Engineer: The target is a HAD superfamily hydrolase from Enterococcus: MIEMVIFDMDGLLLDSEQMYQRGWLKVAKNHGISLTEADMRGWSGQSASQTMAKLANHFGSKEIVEEMKAEREVFIADELARGALKLKPYAKETLAKVREKNLYCGLATSTLKKRGQMYLDYFDLAPFFDAITFGDDVKELKPDPEIYLATAAKVKANPKYTLAAEDSLTGAKAAMQAGMNVVLIPDQSLPANHRDPAEIGLTPFLQGTSLKVLLDFLKTL

The starting binder is a nanobody: QWQLVESGGGLVQAGGSLRLSCTASGFTFSSYTNGWYRQTAGNEREWVAFILPDGATVYADSVKGRFTISRDNAKNTVYLQMNSLKPEDTAVYYCAASRRRGRSTSWGQGTPVTVSS

Backbone model:
Amino acid sequence: MIEMVIFDMDGLLLDSEQMYQRGWLKVAKNHGISLTEADMRGWSGQSASQTMAKLANHFGSKEIVEEMKAEREVFIADELARGALKLKPYAKETLAKVREKNLYCGLATSTLKKRGQMYLDYFDLAPFFDAITFGDDVKELKPDPEIYLATAAKVKANPKYTLAAEDSLTGAKAAMQAGMNVVLIPDQSLPANHRDPAEIGLTPFLQGTSLKVLLDFLKTL
Amino acid sequence: QWQLVESGGGLVQAGGSLRLSCTASGFTFSSYTNGWYRQTAGNEREWVAFILPDGATVYADSVKGRFTISRDNAKNTVYLQMNSLKPEDTAVYYCAASRRRGRSTSWGQGTPVTVSS
Repeated sequence: MIEMVIFDMDGLLLDSEQMYQRGWLKVAKNHGISLTEADMRGWSGQSASQTMAKLANHFGSKEIVEEMKAEREVFIADELARGALKLKPYAKETLAKVREKNLYCGLATSTLKKRGQMYLDYFDLAPFFDAITFGDDVKELKPDPEIYLATAAKVKANPKYTLAAEDSLTGAKAAMQAGMNVVLIPDQSLPANHRDPAEIGLTPFLQGTSLKVLLDFLKTL
Repeated sequence: QWQLVESGGGLVQAGGSLRLSCTASGFTFSSYTNGWYRQTAGNEREWVAFILPDGATVYADSVKGRFTISRDNAKNTVYLQMNSLKPEDTAVYYCAASRRRGRSTSWGQGTPVTVSS
């Protein structure tokens, strides 16, 4: 019997990954640095520290990356202020269905608490969650299972009876390694990043192009 | 045996307001998430708003800014204040009470709301 549903944030609940790419492209252009979408293809779904290392390699120094990162945070704040960031389709409906079905609801995101909390406030999402784990709450980042195990532990849910909704194979691997049932919903804004789950030995519990696949499953409970 | 009873529905002109009430008997709201849902003919029931035990509220995007959910624990009653009503708000409105790990969600019988253009 399913006890809990844990959601990723970026690329699953939030239509944020294209905004993140636009931010890097804009800031790179302002610094006269060549950057393409192909360069960024391996960066999505990773922690800030993993992304920093890749950025430092590409841009030539850690100091330049820190300046560009600060400029990108201004870009992100401006996008929020003008209402450009949207929820993914069915996000609030699916979260409401988890609560209607009397299941625990969790959030497990590599996003750091400061930005993650800003998003929760902006979209009024915090009340949906019984347990929230941000990237800076754990020692090991996805694909390590720690973030998923920590989230389930906050409500004493058994991983075997937990669904984990993810948009990326990095996050899906974390959930699989936690012993959870994976709902795989590849981020439709980043089609070039889609990979076959069999590459990581994953048979998803559900797979689809939007949260509707999970919403429809929850209706059967 | 517990029950939820909705009231306050009716016919109203577009731009108008209604206040729905839902009173519980046989249990207390204070430890439950209370919700309002609505259903049009031939469609599945859709979520409108929740109020949690701690008083936090969330709204469907289609009603945010126009509808307000509230609860009076002393009267064991949850309310939905519906302002700036549109013909698209025409539906039967249902009250719900839910609590994790125990009981199925409890539903009221529904109260019809018709918004004329």

How does it sit?

Analyst: Every structure and binding effect here is computed, not measured. Numbering is sequential along each chain, with no antibody scheme.

The binder's W47, F50, L52, A56 and V58 cover a helical patch around target A96, R99, P127 and F128, while its Y37 and W107 rest against target E100. Framework residues E44, D61 and K64 form salt bridges with target K219, K92 and D124, respectively. CDR3 runs along target N102, L103 and Y104.

Engineer: Take T33E+R99S+R100Q. Binder T33 hydrogen-bonds to target R99, and binder R99 has a backbone hydrogen bond to target N102. Binder R100 lies against target L103 and Y104 and pairs with D130. Does binding go down?

Analyst: Yes, predicted binding falls sharply, and no reliable pose emerges. Losing the hydrogen bond and salt bridge of binder T33 and R100 may contribute, but the swaps cannot be separated.

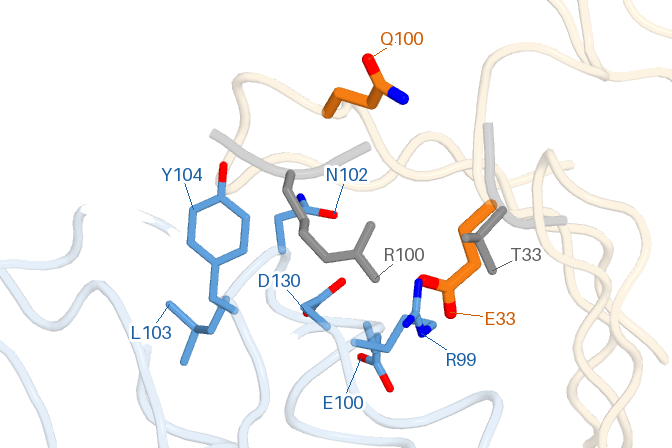
R100Q and T33E are overlaid on the starting pose near target R99, Y104 and D130, with old side chains gray, new ones orange and target residues blue. Each close-up shows one of several predicted models, with close polar atoms joined by dashes; the discussion ignores those that don't recur across predictions.

Engineer: In L52I+R100P, the old CDR2 leucine touches target R99 and P127, and the old arginine sits near target R99 as well as D130. Which way does this push binding?

Analyst: Upward, in the prediction, so this mutant becomes the template, the design that further swaps build on. I52 keeps target P127, and P100 keeps L103 and Y104 without the salt bridge. Binder F50 gains target F128, while binder S98 meets target E100 and hydrogen-bonds to the target's R99 backbone. Proline may help by removing charge repulsion and stiffening CDR3, though its effect is not isolated.

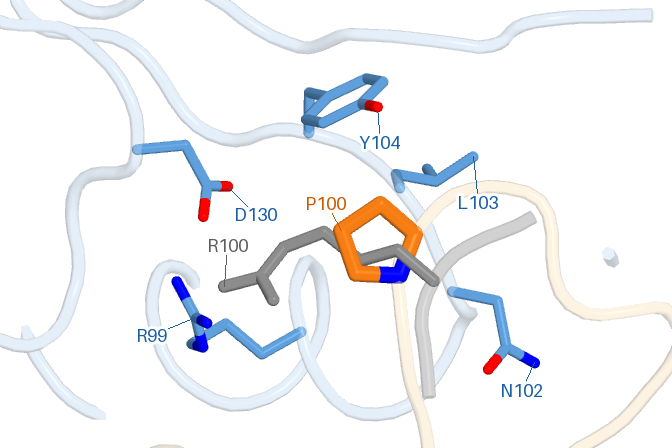
R100P is shown with target R99, L103, Y104 and D130.

Engineer: Binder V58 rests on target P127 and F128, and binder T105 hydrogen-bonds to target N102 and the E100 backbone. Does V58E+T105H make a weaker binder?

Analyst: Yes, a far weaker one as modelled, with no dependable placement. A charge against a nonpolar patch could be costly, as could a ring replacing a small hydroxyl group.

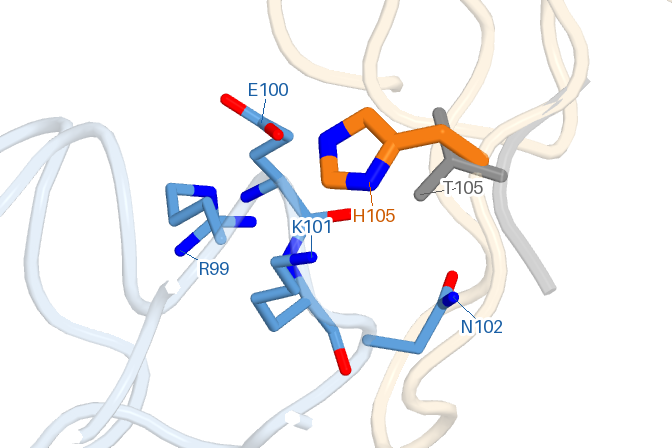
T105H is overlaid on the template's pose beside target E100 and N102.

Engineer: What would you expect from I52F+S98F+S104G? Binder I52 touches target P127, S98 contacts target R99 and E100, and S104 only grazes target N102.

Analyst: Expect much weaker binding. No convincing pose is found, so the cause is uncertain. Phenylalanine at binder position 98 cannot make serine's side-chain hydrogen bond and may not fit.

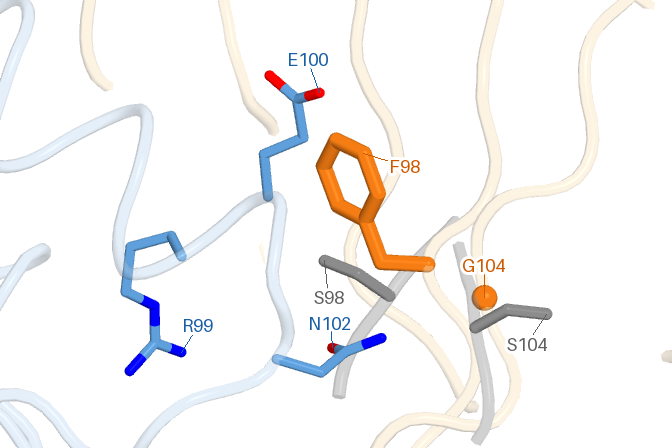
S98F and S104G are shown near target R99, E100 and N102.

Engineer: Binder T33 and S98 both hydrogen-bond to target R99, and binder A56 touches target P127. Identify the impact of T33Y+A56V+S98Y.

Analyst: Computed binding strength decreases greatly, and the binder has no clear position. Every swap adds bulk at an existing contact, so crowding is plausible, but none can be singled out.

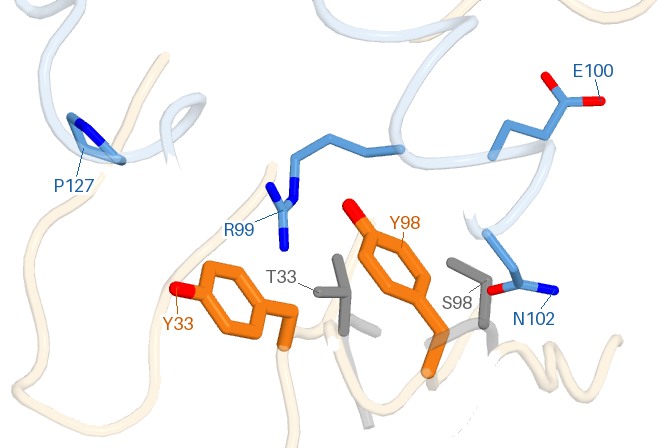
S98Y and T33Y are shown with target R99, E100 and P127.

Engineer: G102, in CDR3, just brushes target N102. Tell me whether G102S gains or loses affinity.

Analyst: It gains predicted affinity and joins the template. S102 now lies against target N102, which suggests that a small side chain supplies contact that glycine cannot.

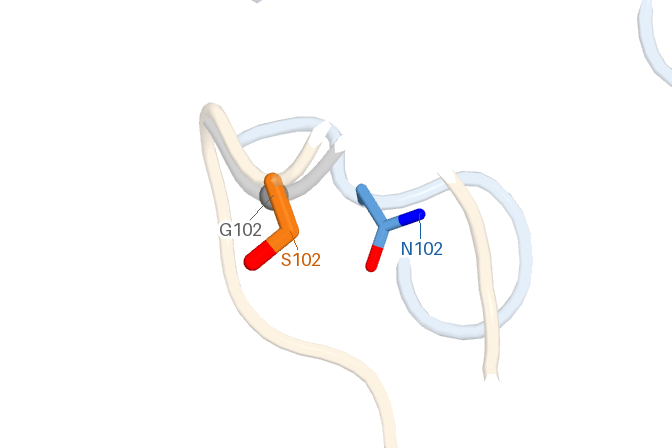
G102S is shown beside target N102.

Engineer: Binder F50 covers target A96, R99, P127 and F128, Y59 hardly reaches target K92, and S98 bonds to the target's R99 backbone. After F50L+Y59D+S98Y, does binding go down?

Analyst: Yes, the prediction drops steeply, with no trustworthy pose. Leucine may cover the helical patch less fully, and tyrosine may crowd the serine's site, but their shares are unknown.

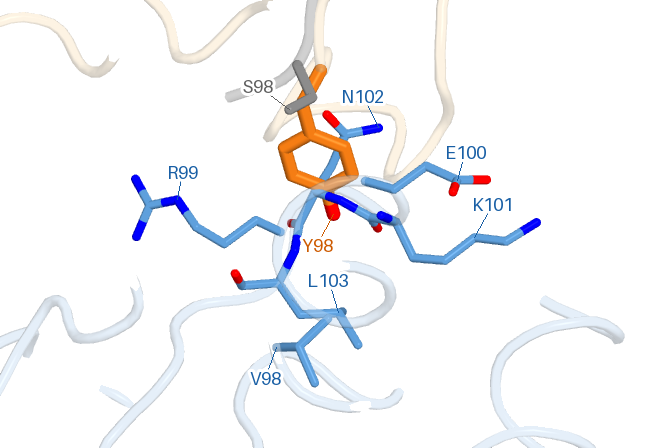
S98Y is overlaid on the template's pose near target R99, E100 and N102.

Engineer: R101, in CDR3, forms a salt bridge with target E3, leans on Y104 and hydrogen-bonds to the backbones of N102 and K156. In which direction does R101F push binding?

Analyst: Far downward, as computed, leaving no settled pose. Phenylalanine has neither arginine's charge nor its side-chain hydrogen-bond donors, which this polar site probably needs.

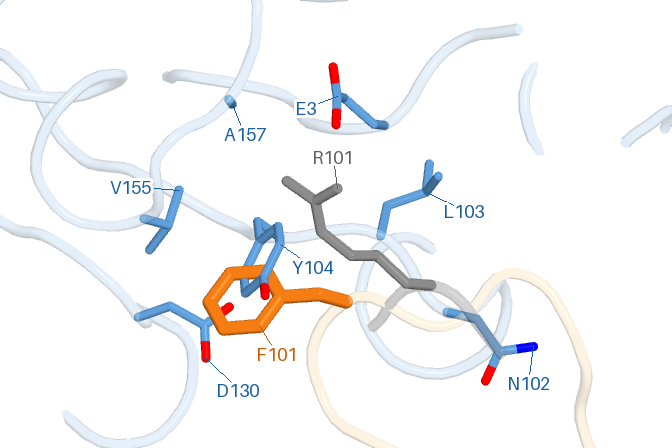
R101F is overlaid on the template's pose among target E3, N102 and Y104.

Engineer: Binder I52 touches target P127, D54 in CDR2 has no lasting contact, and binder R99 has its backbone bond to target N102. Does I52F+D54N+R99K weaken the binder?

Analyst: It is predicted to be stronger, in fact, and all three swaps enter the template. F52 spans target R99, P127 and F128, N54 still has no steady partner, and K99 keeps the backbone bond. Binder T33 trades its hydrogen bond to target R99 for packing, and S98 loses contact with target E100.

The ring's wider coverage is the likeliest reason, though it is not isolated. I52F also appears in the much weaker I52F+S98F+S104G, which points suspicion at its companions there.

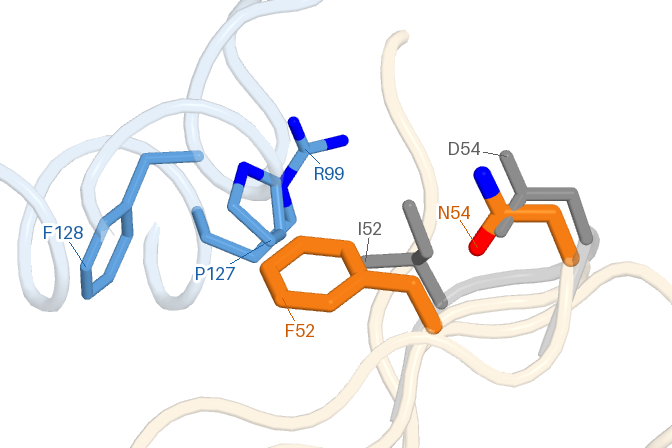
I52F and D54N are shown with target R99, P127 and F128.

Engineer: What would you expect from R101F on this template? Binder R101 has its earlier contacts plus a hydrogen bond to target Y104.

Analyst: Expect weaker binding. F101 touches target E3 and Y104 and keeps the backbone pairing with N102, but the salt bridge and the bonds to Y104 and K156 vanish. Losses on both templates suggest that packing cannot replace those polar contacts.

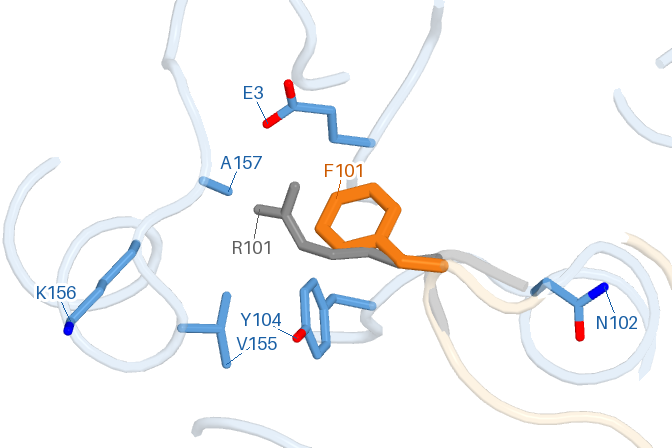
R101F is shown among target E3, N102, Y104 and K156.

Engineer: Binder Y59 and S104 only skim target K92 and N102, respectively. What is the impact of Y59E+S104T?

Analyst: Modelled binding strength decreases. Both new residues remain marginal, and E59 makes no salt bridge with target K92. Binder T33 returns from packing to hydrogen bonding with target R99. These contacts do not clearly explain the loss.

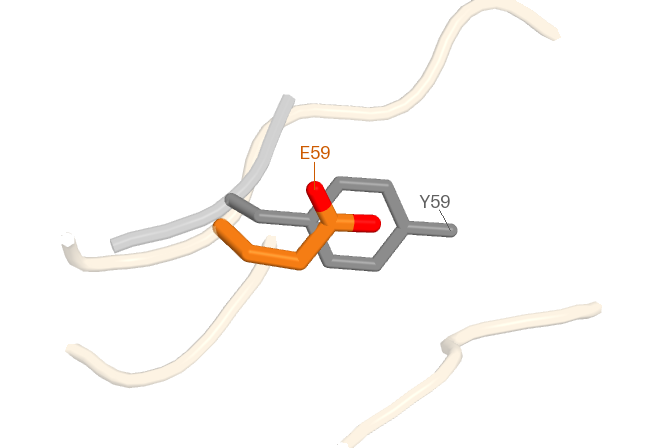
Y59E is shown, with no target residue close enough to draw.

Engineer: S31, in CDR1, has no consistent contact with the target. Does S31T gain or lose affinity?

Analyst: Neither; predicted affinity is about the same, and the template keeps serine. T31 finds no steady partner either, so its extra methyl group probably matters little.

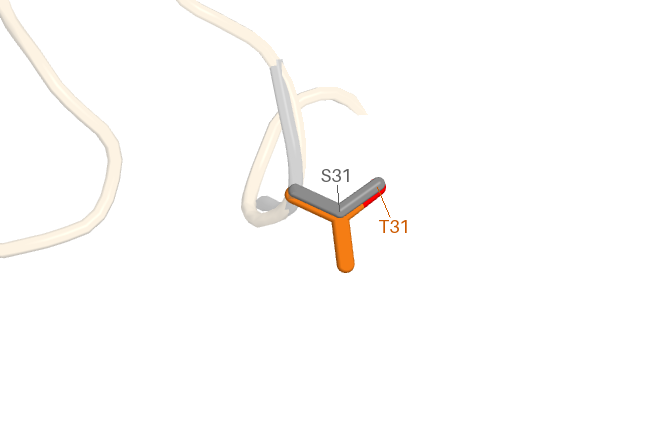
S31T is shown, with no target residue within drawing distance.

Engineer: Binder P100 sits against target L103 and Y104. After P100Y, does binding go down?

Analyst: Yes, it goes down in the prediction. Y100 retains only target Y104. Binder Y37 gains a hydrogen bond to target E100, but binder T33 and S98 lose their respective packing and hydrogen bond with target R99, and R101 loses its salt bridge to target E3. Proline may hold the loop in a shape that positions its neighbours.

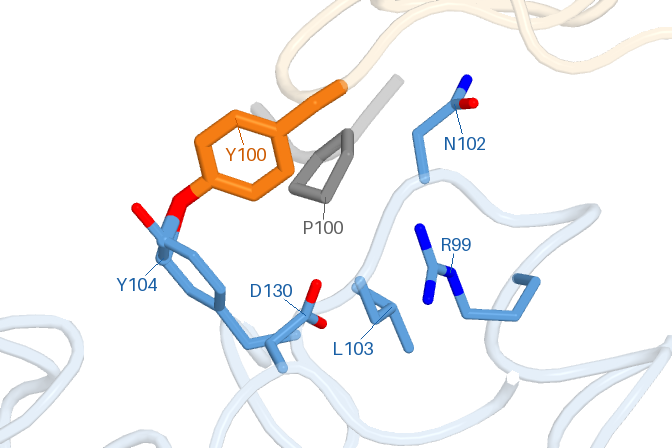
P100Y is shown with target R99, L103, Y104 and D130.

Engineer: Binder S102 rests against target N102. Which way does S102M push binding?

Analyst: Hardly anywhere; computed binding stays about level, so serine remains. M102 also touches target N102, and binder P100 picks up target R99. Having a side chain here seems to matter more than its length.

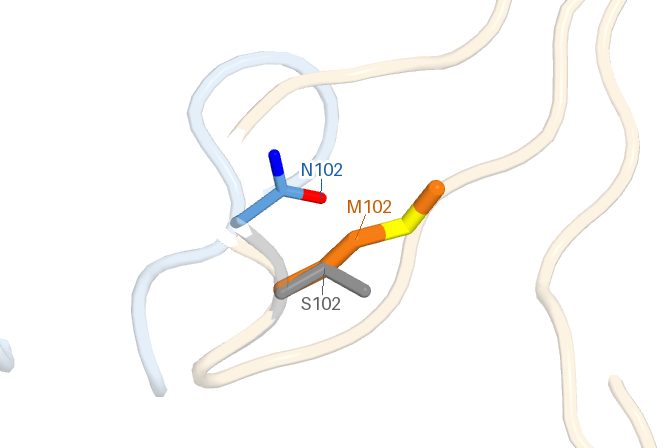
S102M is shown beside target N102.

Engineer: Binder F50 covers target A96, R99 and F128, S98 bonds to the target's R99 backbone, and S102 meets target N102. Does F50R+S98R+S102Q make a weaker binder?

Analyst: Yes, a far weaker one by prediction, without a credible pose. Two long, positive side chains near target R99 could bring both repulsion and crowding, though no swap is assessed alone.

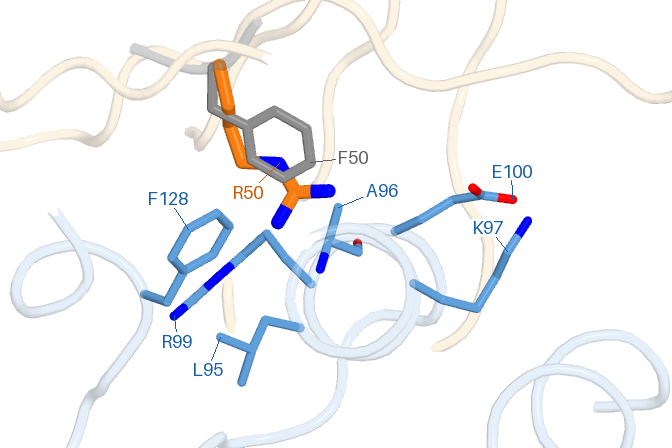
F50R is overlaid on the template's pose near target A96, R99 and F128.

Engineer: Which design ranks best overall?

Analyst: The template carrying L52F+D54N+R99K+R100P+G102S, which has a confidently modelled interface and is predicted to bind far better than the start. Its sequence is: QWQLVESGGGLVQAGGSLRLSCTASGFTFSSYTNGWYRQTAGNEREWVAFIFPNGATVYADSVKGRFTISRDNAKNTVYLQMNSLKPEDTAVYYCAASKPRSRSTSWGQGTPVTVSS

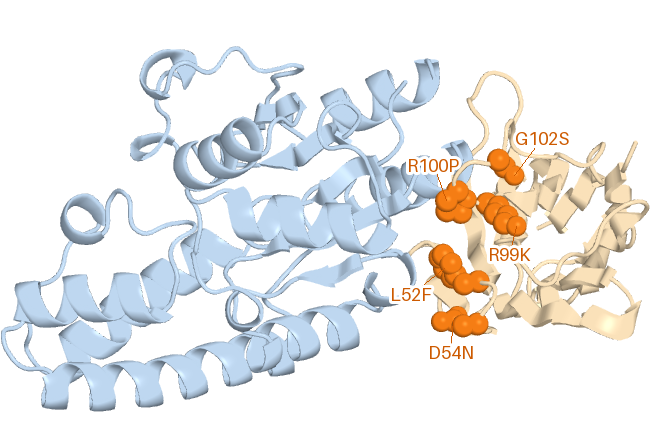
The whole final complex is shown with the target pale blue, the binder pale orange and side chains that differ from the start as orange spheres.

Engineer: So what does this target want from a binder?

Analyst: The predictions favor nonpolar cover over target A96, P127, F128 and neighbouring R99, supplied by the binder's aromatic W47, F50 and F52 and its smaller A56 and V58. The framework contacts with target E100 and the surrounding salt bridges persist, although no mutant probes them directly.

In CDR3, they favor proline at 100 against target L103 and Y104, arginine at 101 for target E3, Y104 and K156, and serine or methionine over glycine at 102. Small hydroxyl side chains at binder 98 and 105 seem suited to bonding with the target's backbone.

They disfavor phenylalanine at binder 101 and tyrosine at 100, each as a single swap. Less certainly, because the evidence comes from combined swaps, they argue against bulk at binder 33, 98 and 105, and against charge at 50 or 58.